# Shaping a minibinder against a Lapidilactobacillus acetyltransferase

A phenylalanine near the end of a helix marks this site on the target, a Lapidilactobacillus acetyltransferase of the group that includes ribosomal protein N-acetylases. Aromatic, aliphatic and charged side chains make up much of the surrounding surface.

Target sequence: MFCYQVDAELQLAIPRLKDAEAVFALIQKDREYLAKWLPWVKQMKSVEAERDFIKTSLANFGSGKSLNLLIWYRGQYAGNISFNTINSENHSADIGYLLGQDFQHLGIMHRSVAALLAIGFTEYQLEKIVIKAATGNQPSNQVIQKLGLHHDGIERHAEMINQQWLDLDVYSILKSEWQHA

Starting minibinder, 63 residues: MRKLFLKMLEALMKDYAEDLKGESDEEKQYFVDVFRAAFKYFGIDEELAERLMDEFEEDLYDN

Structure prediction before any mutation:
Amino acid sequence: MFCYQVDAELQLAIPRLKDAEAVFALIQKDREYLAKWLPWVKQMKSVEAERDFIKTSLANFGSGKSLNLLIWYRGQYAGNISFNTINSENHSADIGYLLGQDFQHLGIMHRSVAALLAIGFTEYQLEKIVIKAATGNQPSNQVIQKLGLHHDGIERHAEMINQQWLDLDVYSILKSEWQHA
Amino acid sequence: MRKLFLKMLEALMKDYAEDLKGESDEEKQYFVDVFRAAFKYFGIDEELAERLMDEFEEDLYDN
């Protein structure tokens, strides 16, 4: 399998169909934990559903609409990091991610976001990359703040999760600001 | 610059050709269309793209 090598222990890879088993196993184990901020995991109920998601992800990759990457940490599937939507007209994209409970506090998400920023500015020729996090999601906000992204503001009532409206902190980084690699 | 995605696409196509063996012709065609679209989106040279697609389809339909 070819992958984007982040460092000695961390790789980002486009999903293969056979990866559906590992992805579903992590979601099944951590469903309640992940559903706090990612309600769609409640509807991921089988390996076949994950396989169908991989197929859609590949089609969107091929048409340049999104990029979904699996995070592999020391040979284990640890989570996903994605450009959820790539806007070809405005040269912008937004980052979403998830990380399994056992893989928290290892610097994985910080390194993975930094790698995806590099992919976006060099391979996708993006002008701007956006990350949003619920105002109450302290771990996600801390990762984004450590990366030094600009805080653009708060998007009020941006998501309905568990029958509550959540506000999102909106962060962005411009191509001219990124040249630190 | 675009060498990263060309290398990723080549390796991904080999993985998918193996993974799709035994699947329906409809599913195989789905990924043929995916990879053809990707070569166009990423601006890969047309002659190189056609060679790589021919190899993929040969591997895909080889029993």

Nothing was measured here: every structure and outcome came from computational prediction.

The binder began with two helices against the site. Helix 1 ran past target Phe2, Glu123 and that phenylalanine, Phe61, toward Arg16 and Leu17. Helix 2 followed the target from Arg51 to Gly64 and reached Tyr124. Each mutant was built on, and compared with, the best sequence so far, the working design.

## 1. E23F+A38Y

The predicted affinity of E23F+A38Y came out far behind that of the start. In the binder's loop, Phe23 exchanged a salt bridge to target Arg51 for contact with Leu17. On helix 2, Tyr38 kept the backbone hydrogen bond to target Gly62 and reached Phe61. Crowding at this close approach may have hurt, but neither substitution was tested alone.

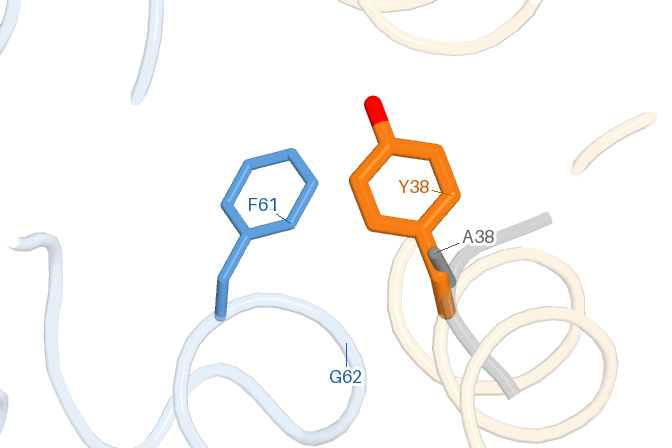
A38Y beside target Phe61 and Gly62, with the old side chain gray, the new one orange and the target blue. Here and below, any dashes link polar atoms that lie close in one sampled model; the text counts only contacts that most of the models share.

## 2. F5W+D19E

With F5W+D19E, the binder was predicted to bind better, and this became the working design. Both sit on helix 1. Trp5 kept phenylalanine's contacts with target Glu123 and Tyr124, reached Phe61 and hydrogen-bonded to Glu123, as an indole NH allows. Asp19 had only grazed the target, whereas the longer Glu19 lay along Arg16 to Lys18 and bonded to the backbone of Leu17 and Lys18. Either could have supplied the gain.

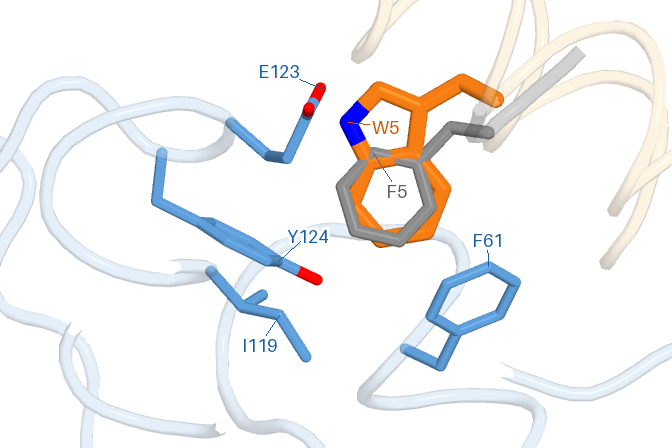
F5W among target Phe61, Ile119, Glu123 and Tyr124.

## 3. E19H+V34E

The pair E19H+V34E badly underperformed the working design in the model. His19 lost the backbone bonds and touched only target Lys18. On helix 2, Val34 had covered target Leu58 and Ala59, but Glu34 kept only Ala59. A carboxylate beside that leucine was plausibly costly, and binder Glu23 also lost its bridge to target Arg51.

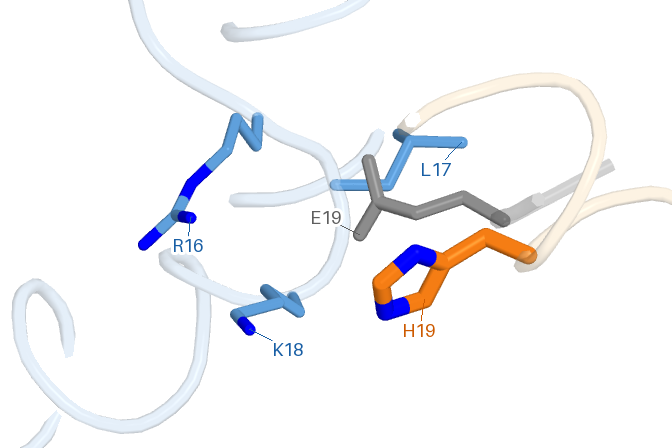
E19H beside target Arg16, Leu17 and Lys18.

## 4. K7L+A11M+F42I

For K7L+A11M+F42I, computed affinity fell far behind. Leu7 and Met11 on helix 1 still leaned on target Phe2, like their predecessors. On helix 2, however, Ile42 had no stable partner, where Phe42 had met target Phe61 and Tyr124. Losing that ring seemed the likeliest cause.

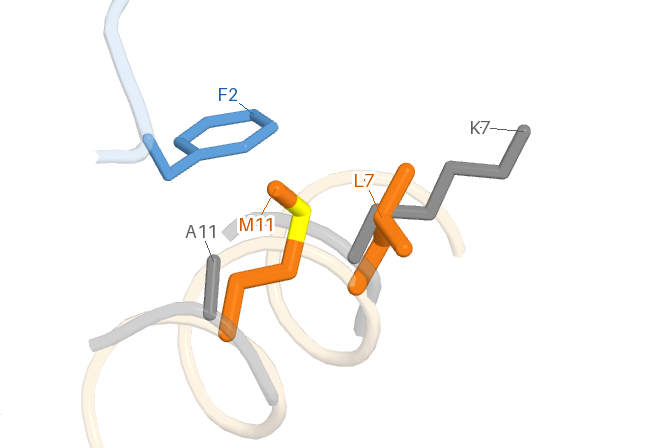
A11M and K7L against target Phe2.

## 5. E19D+Y30F+A37T

Given E19D+Y30F+A37T, the binder was expected to bind about equally well, so the working design stayed. Asp19 this time reached the backbone of target Leu17 and Lys18, suggesting that glutamate's length was unnecessary. Phe30 lost tyrosine's bond to the target Lys55 backbone but still rested on that residue, while Thr37 picked up target Ser63.

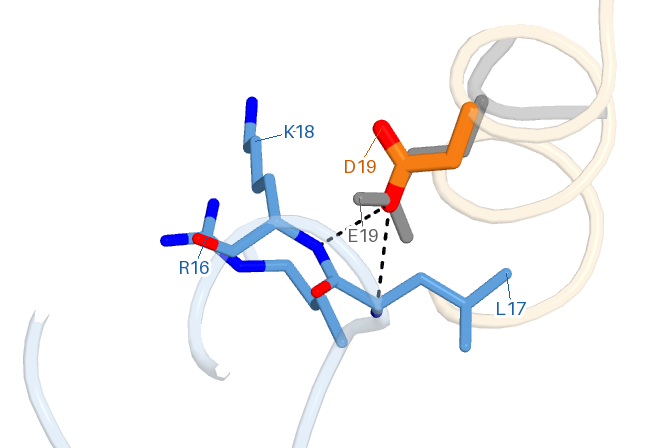
E19D next to target Arg16, Leu17 and Lys18.

## 6. M8V+F42Y

M8V+F42Y outperformed the working design in the prediction and replaced it. Tyr42 preserved the ring contacts with target Phe61 and Tyr124, adding hydrogen bonds to the Phe61 backbone and to Tyr124. The smaller Val8 kept target Phe2 but gave up Ile14. A well-satisfied hydroxyl was the more obvious explanation, though valine may have contributed.

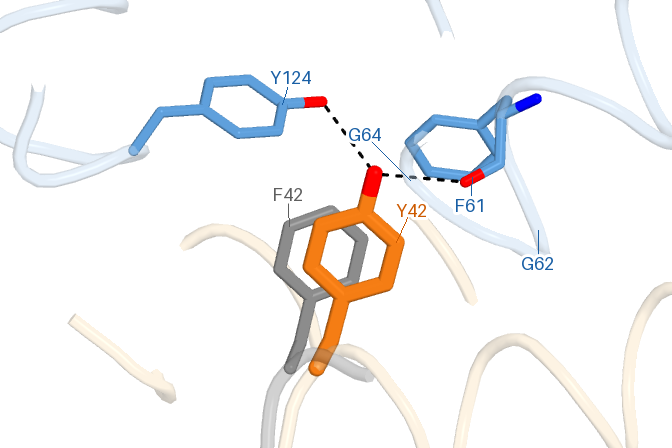
F42Y among target Phe61, Gly62, Gly64 and Tyr124.

## 7. W5F+E19M+Y42F

The modelled affinity of W5F+E19M+Y42F came out far lower. Both phenylalanines still touched the target, but the hydrogen bonds from binder position 5 to target Glu123, and from 42 to Phe61 and Tyr124, disappeared. Met19 likewise lacked glutamate's backbone bonds. Polar anchoring apparently mattered, although this mutant could not show where.

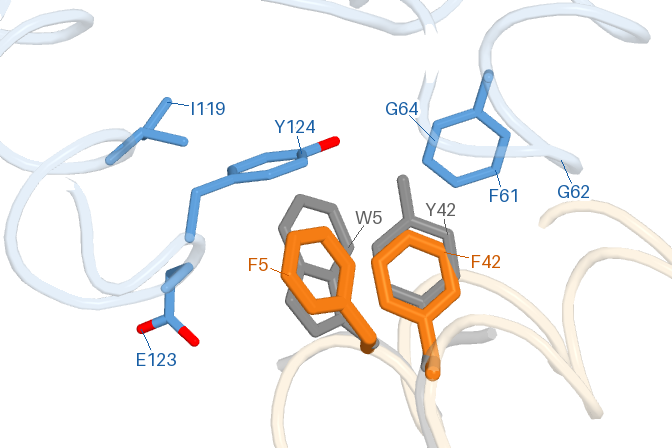
W5F and Y42F near target Phe61, Ile119, Glu123 and Tyr124.

## 8. A11I+A38T

With A11I+A38T, the binder was predicted to bind worse. Ile11 stayed on target Phe2. Thr38 gained contact with target Phe61 but lost alanine's backbone bond to Gly62, and binder Trp5 lost its bond to the target Glu123 backbone. A branched side chain at 38 may have disturbed the close fit of the helices.

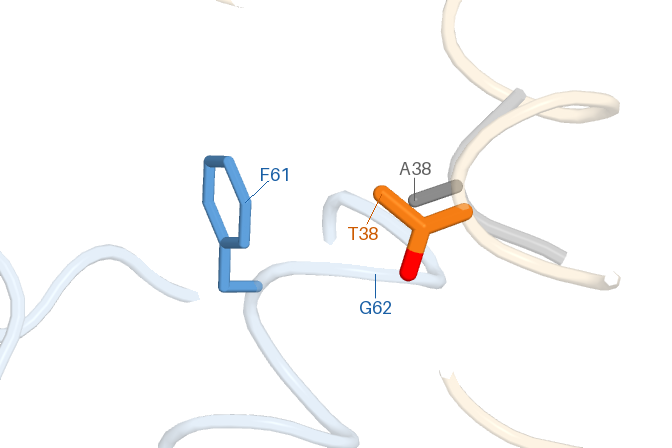
A38T against target Phe61 and Gly62.

## 9. L12R+E19R+Y41H

The set L12R+E19R+Y41H fell far short in the model. Arg12 kept leucine's contact with target Ile14, bonded to its backbone and touched Arg16. Arg19 lay on target Leu17 and Lys18 without the backbone bonds, while His41 retained target Ser63 and Gly64. Adding positive charges beside the target's Arg16 and Lys18 probably brought repulsion.

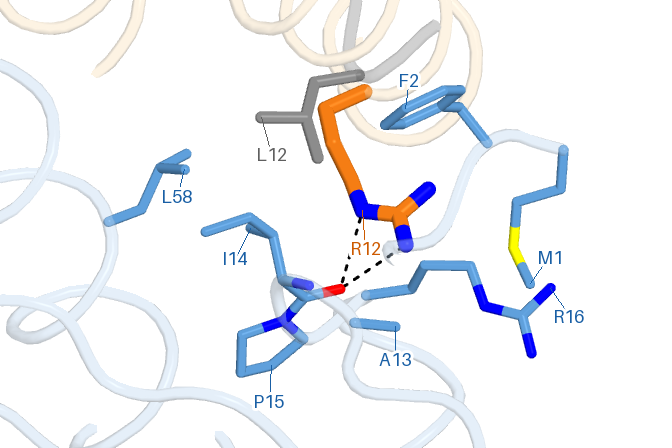
L12R near target Phe2, Ile14, Pro15, Arg16 and Leu58.

## 10. M1S+L4F+L9I

In predicted affinity, M1S+L4F+L9I came out ahead, and it became the working design. Binder Met1 had made no lasting contact, but Ser1 hydrogen-bonded to target Glu123 through both backbone and side chain. Phe4 added target Tyr4 to leucine's contacts with Phe2 and Glu123, putting a ring in an aromatic corner. Ile9 simply stayed on target Phe61. The individual contributions were not separated here.

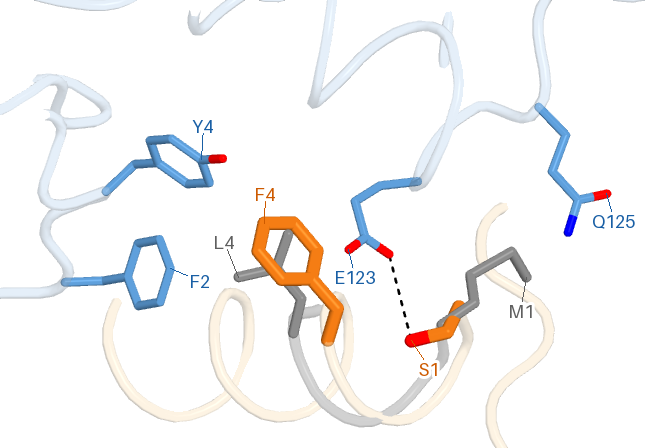
L4F and M1S with target Phe2, Tyr4, Glu123 and Gln125.

## 11. E19L+E23S+E27I

Carrying E19L+E23S+E27I, the binder was expected to bind about as well, and the substitutions were not kept. Leu19 touched target Arg16 and Lys18 without backbone bonds. Ser23 lost the salt bridge to target Arg51, and Ile27 those to Arg51 and Lys55. These polar contacts looked dispensable, perhaps because water competes well for such groups.

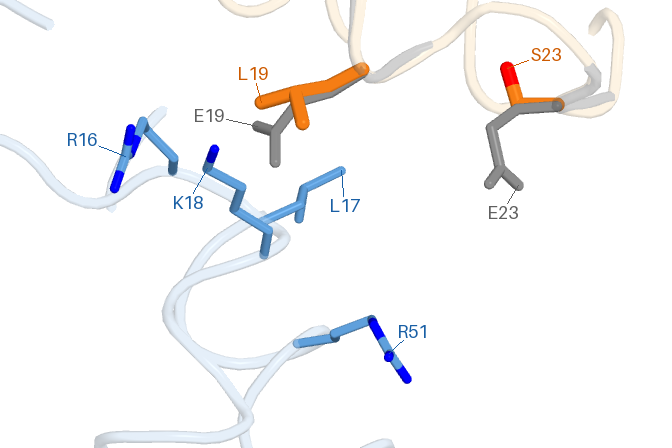
E19L and E23S with target Arg16, Leu17, Lys18 and Arg51.

## 12. E27D+Y41F

E27D+Y41F roughly matched the working design in the calculation and was set aside. The shorter Asp27 kept the bridge to target Lys55 but not Arg51. Phe41 still lay over target Ser63 and Gly64 without tyrosine's bond to Ser88, so that hydroxyl appeared to add little.

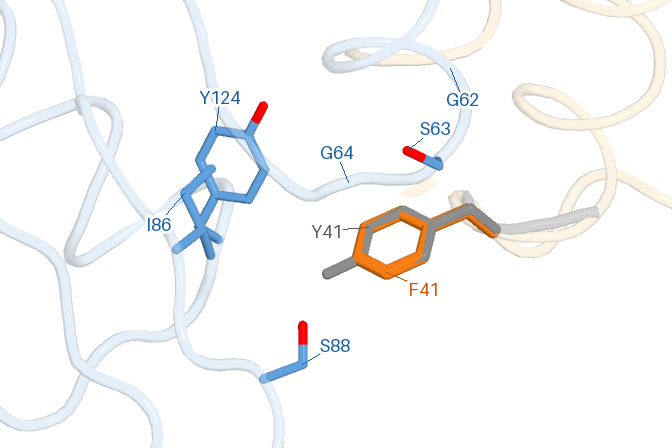
Y41F near target Ser63, Gly64, Ile86 and Ser88.

## 13. I9L+K21I

The computed affinity of I9L+K21I came out about even, leaving the working design unchanged. Leu9 met target Phe61 as isoleucine had, and binder loop position 21 had no consistent partner either way. This suggested that Ser1, Phe4 or both accounted for the gain in mutant 10.

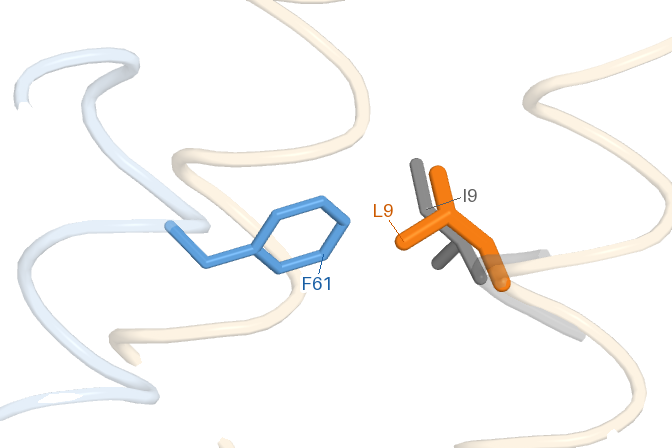
I9L against target Phe61.

## 14. E19M+V34I

With E19M+V34I, predicted binding was about the same, and neither substitution was carried forward. Met19 lay along target Arg16 to Lys18 without glutamate's hydrogen bonds, and Ile34 preserved valine's hold on target Leu58 and Ala59. Tolerance of methionine here pointed to the aromatic substitutions as the trouble in mutant 7.

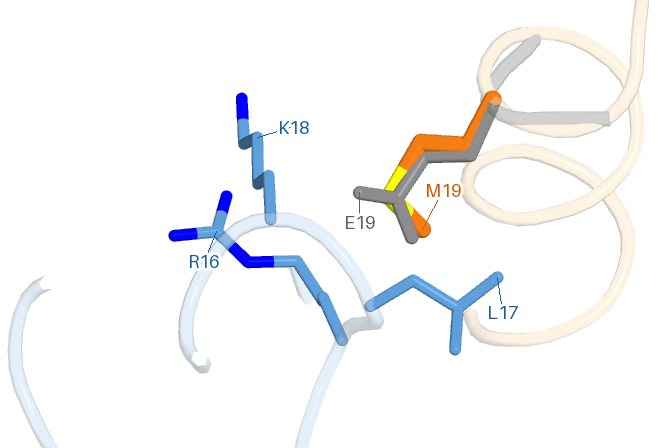
E19M alongside target Arg16, Leu17 and Lys18.

## 15. V8L+A11S

The pair V8L+A11S stood about level with the working design in the model and was not adopted. Leu8 added target Ile14 to valine's contacts with Phe2 and Phe61. Ser11 stayed on target Phe2 and bonded to its backbone. The contacts alone did not explain why these additions brought no gain.

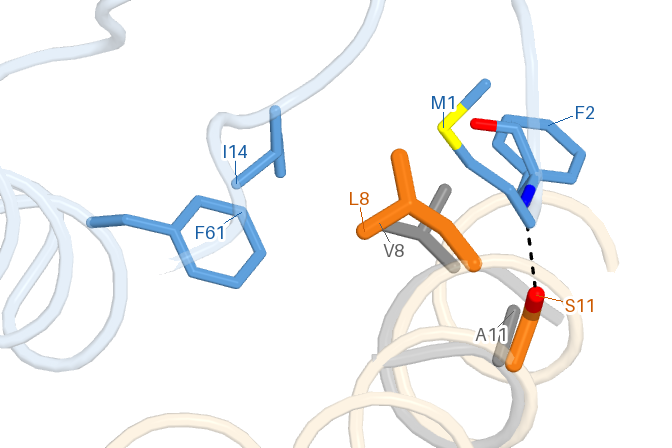
V8L and A11S with target Met1, Phe2, Ile14 and Phe61.

## 16. Y16L+Y42M

For Y16L+Y42M, modelled affinity came out far behind. On helix 1, Leu16 kept target Leu17 and Leu58 but lost Arg16 and tyrosine's bond to the Pro15 backbone. Met42 let go of target Phe61 and Tyr124, echoing Ile42, and contacts near the binder's N-terminus also loosened. Either missing tyrosine could have been responsible.

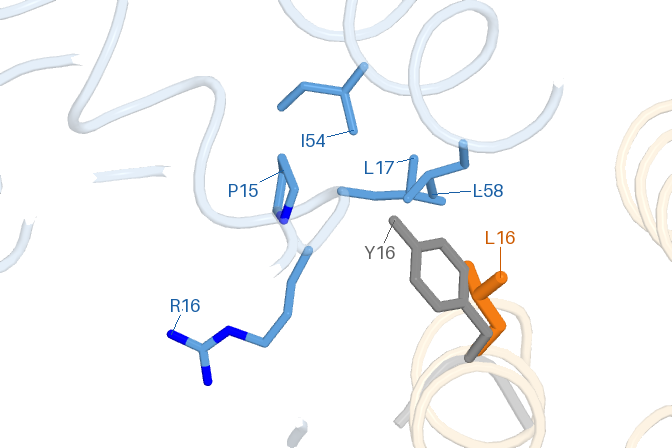
Y16L among target Pro15, Arg16, Leu17, Ile54 and Leu58.

## 17. Y16K+E19W

With Y16K+E19W, the binder was predicted to bind far worse. Lys16 retained only target Leu17, Trp19 touched only target Lys18, and the salt bridges to target Arg51 vanished. Since position 19 had tolerated several side chains, replacing a ring beside target Leu58 with a charge seemed the likelier cause, though tryptophan's bulk could not be excluded.

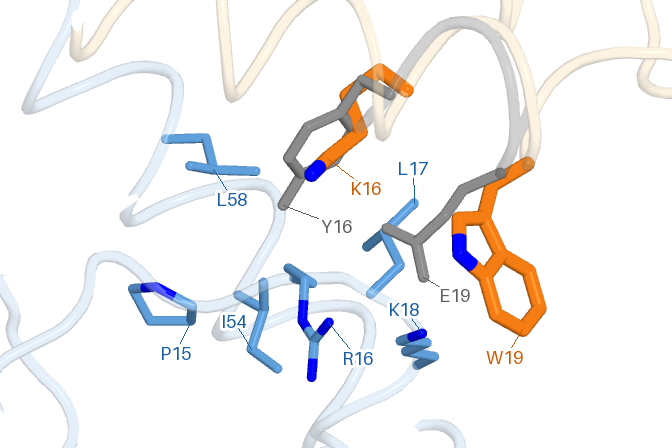
Y16K and E19W near target Pro15, Arg16, Leu17, Lys18 and Leu58.

## The final design and what the target wants

The best design was mutant 10, carrying M1S+L4F+F5W+M8V+L9I+D19E+F42Y. It was predicted to bind far better than the start, with a confidently modelled interface.

Final sequence: SRKFWLKVIEALMKDYAEELKGESDEEKQYFVDVFRAAFKYYGIDEELAERLMDEFEEDLYDN

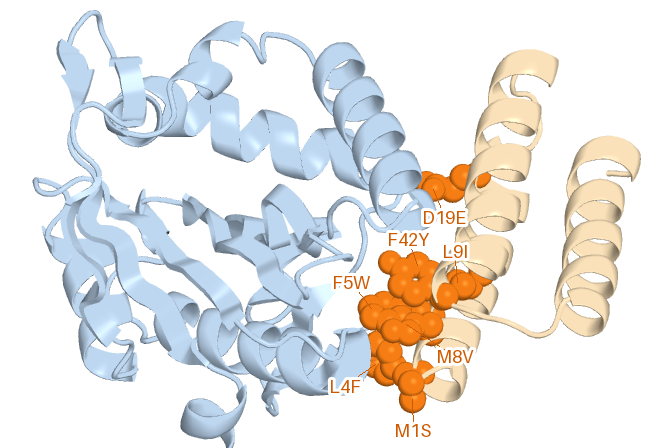
The final complex, with the target pale blue, the binder pale orange and side chains that differ from the start as orange spheres.

The predictions favored aromatic side chains that also donate hydrogen bonds: binder Trp5 at target Phe61, Glu123 and Tyr124, binder Tyr42 at target Phe61 and Tyr124, and binder Tyr16 between target Pro15 and Leu58. They also favored a small polar residue at binder position 1 together with a ring at 4. Because substitutions came in groups, these assignments remain inferences.

Around those anchors, the preferred designs had aliphatic residues at binder positions 8, 9, 12 and 34, and alanine at 38 against target Gly62. Position 19 accepted glutamate, aspartate, leucine or methionine. The salt bridges from 23 and 27 and the hydroxyls at 30 and 41 appeared optional.

The predictions argued against combinations that removed the ring at binder position 16 or 42, enlarged 38, put a carboxylate at 34, or placed positive charge beside target Arg16 and Lys18.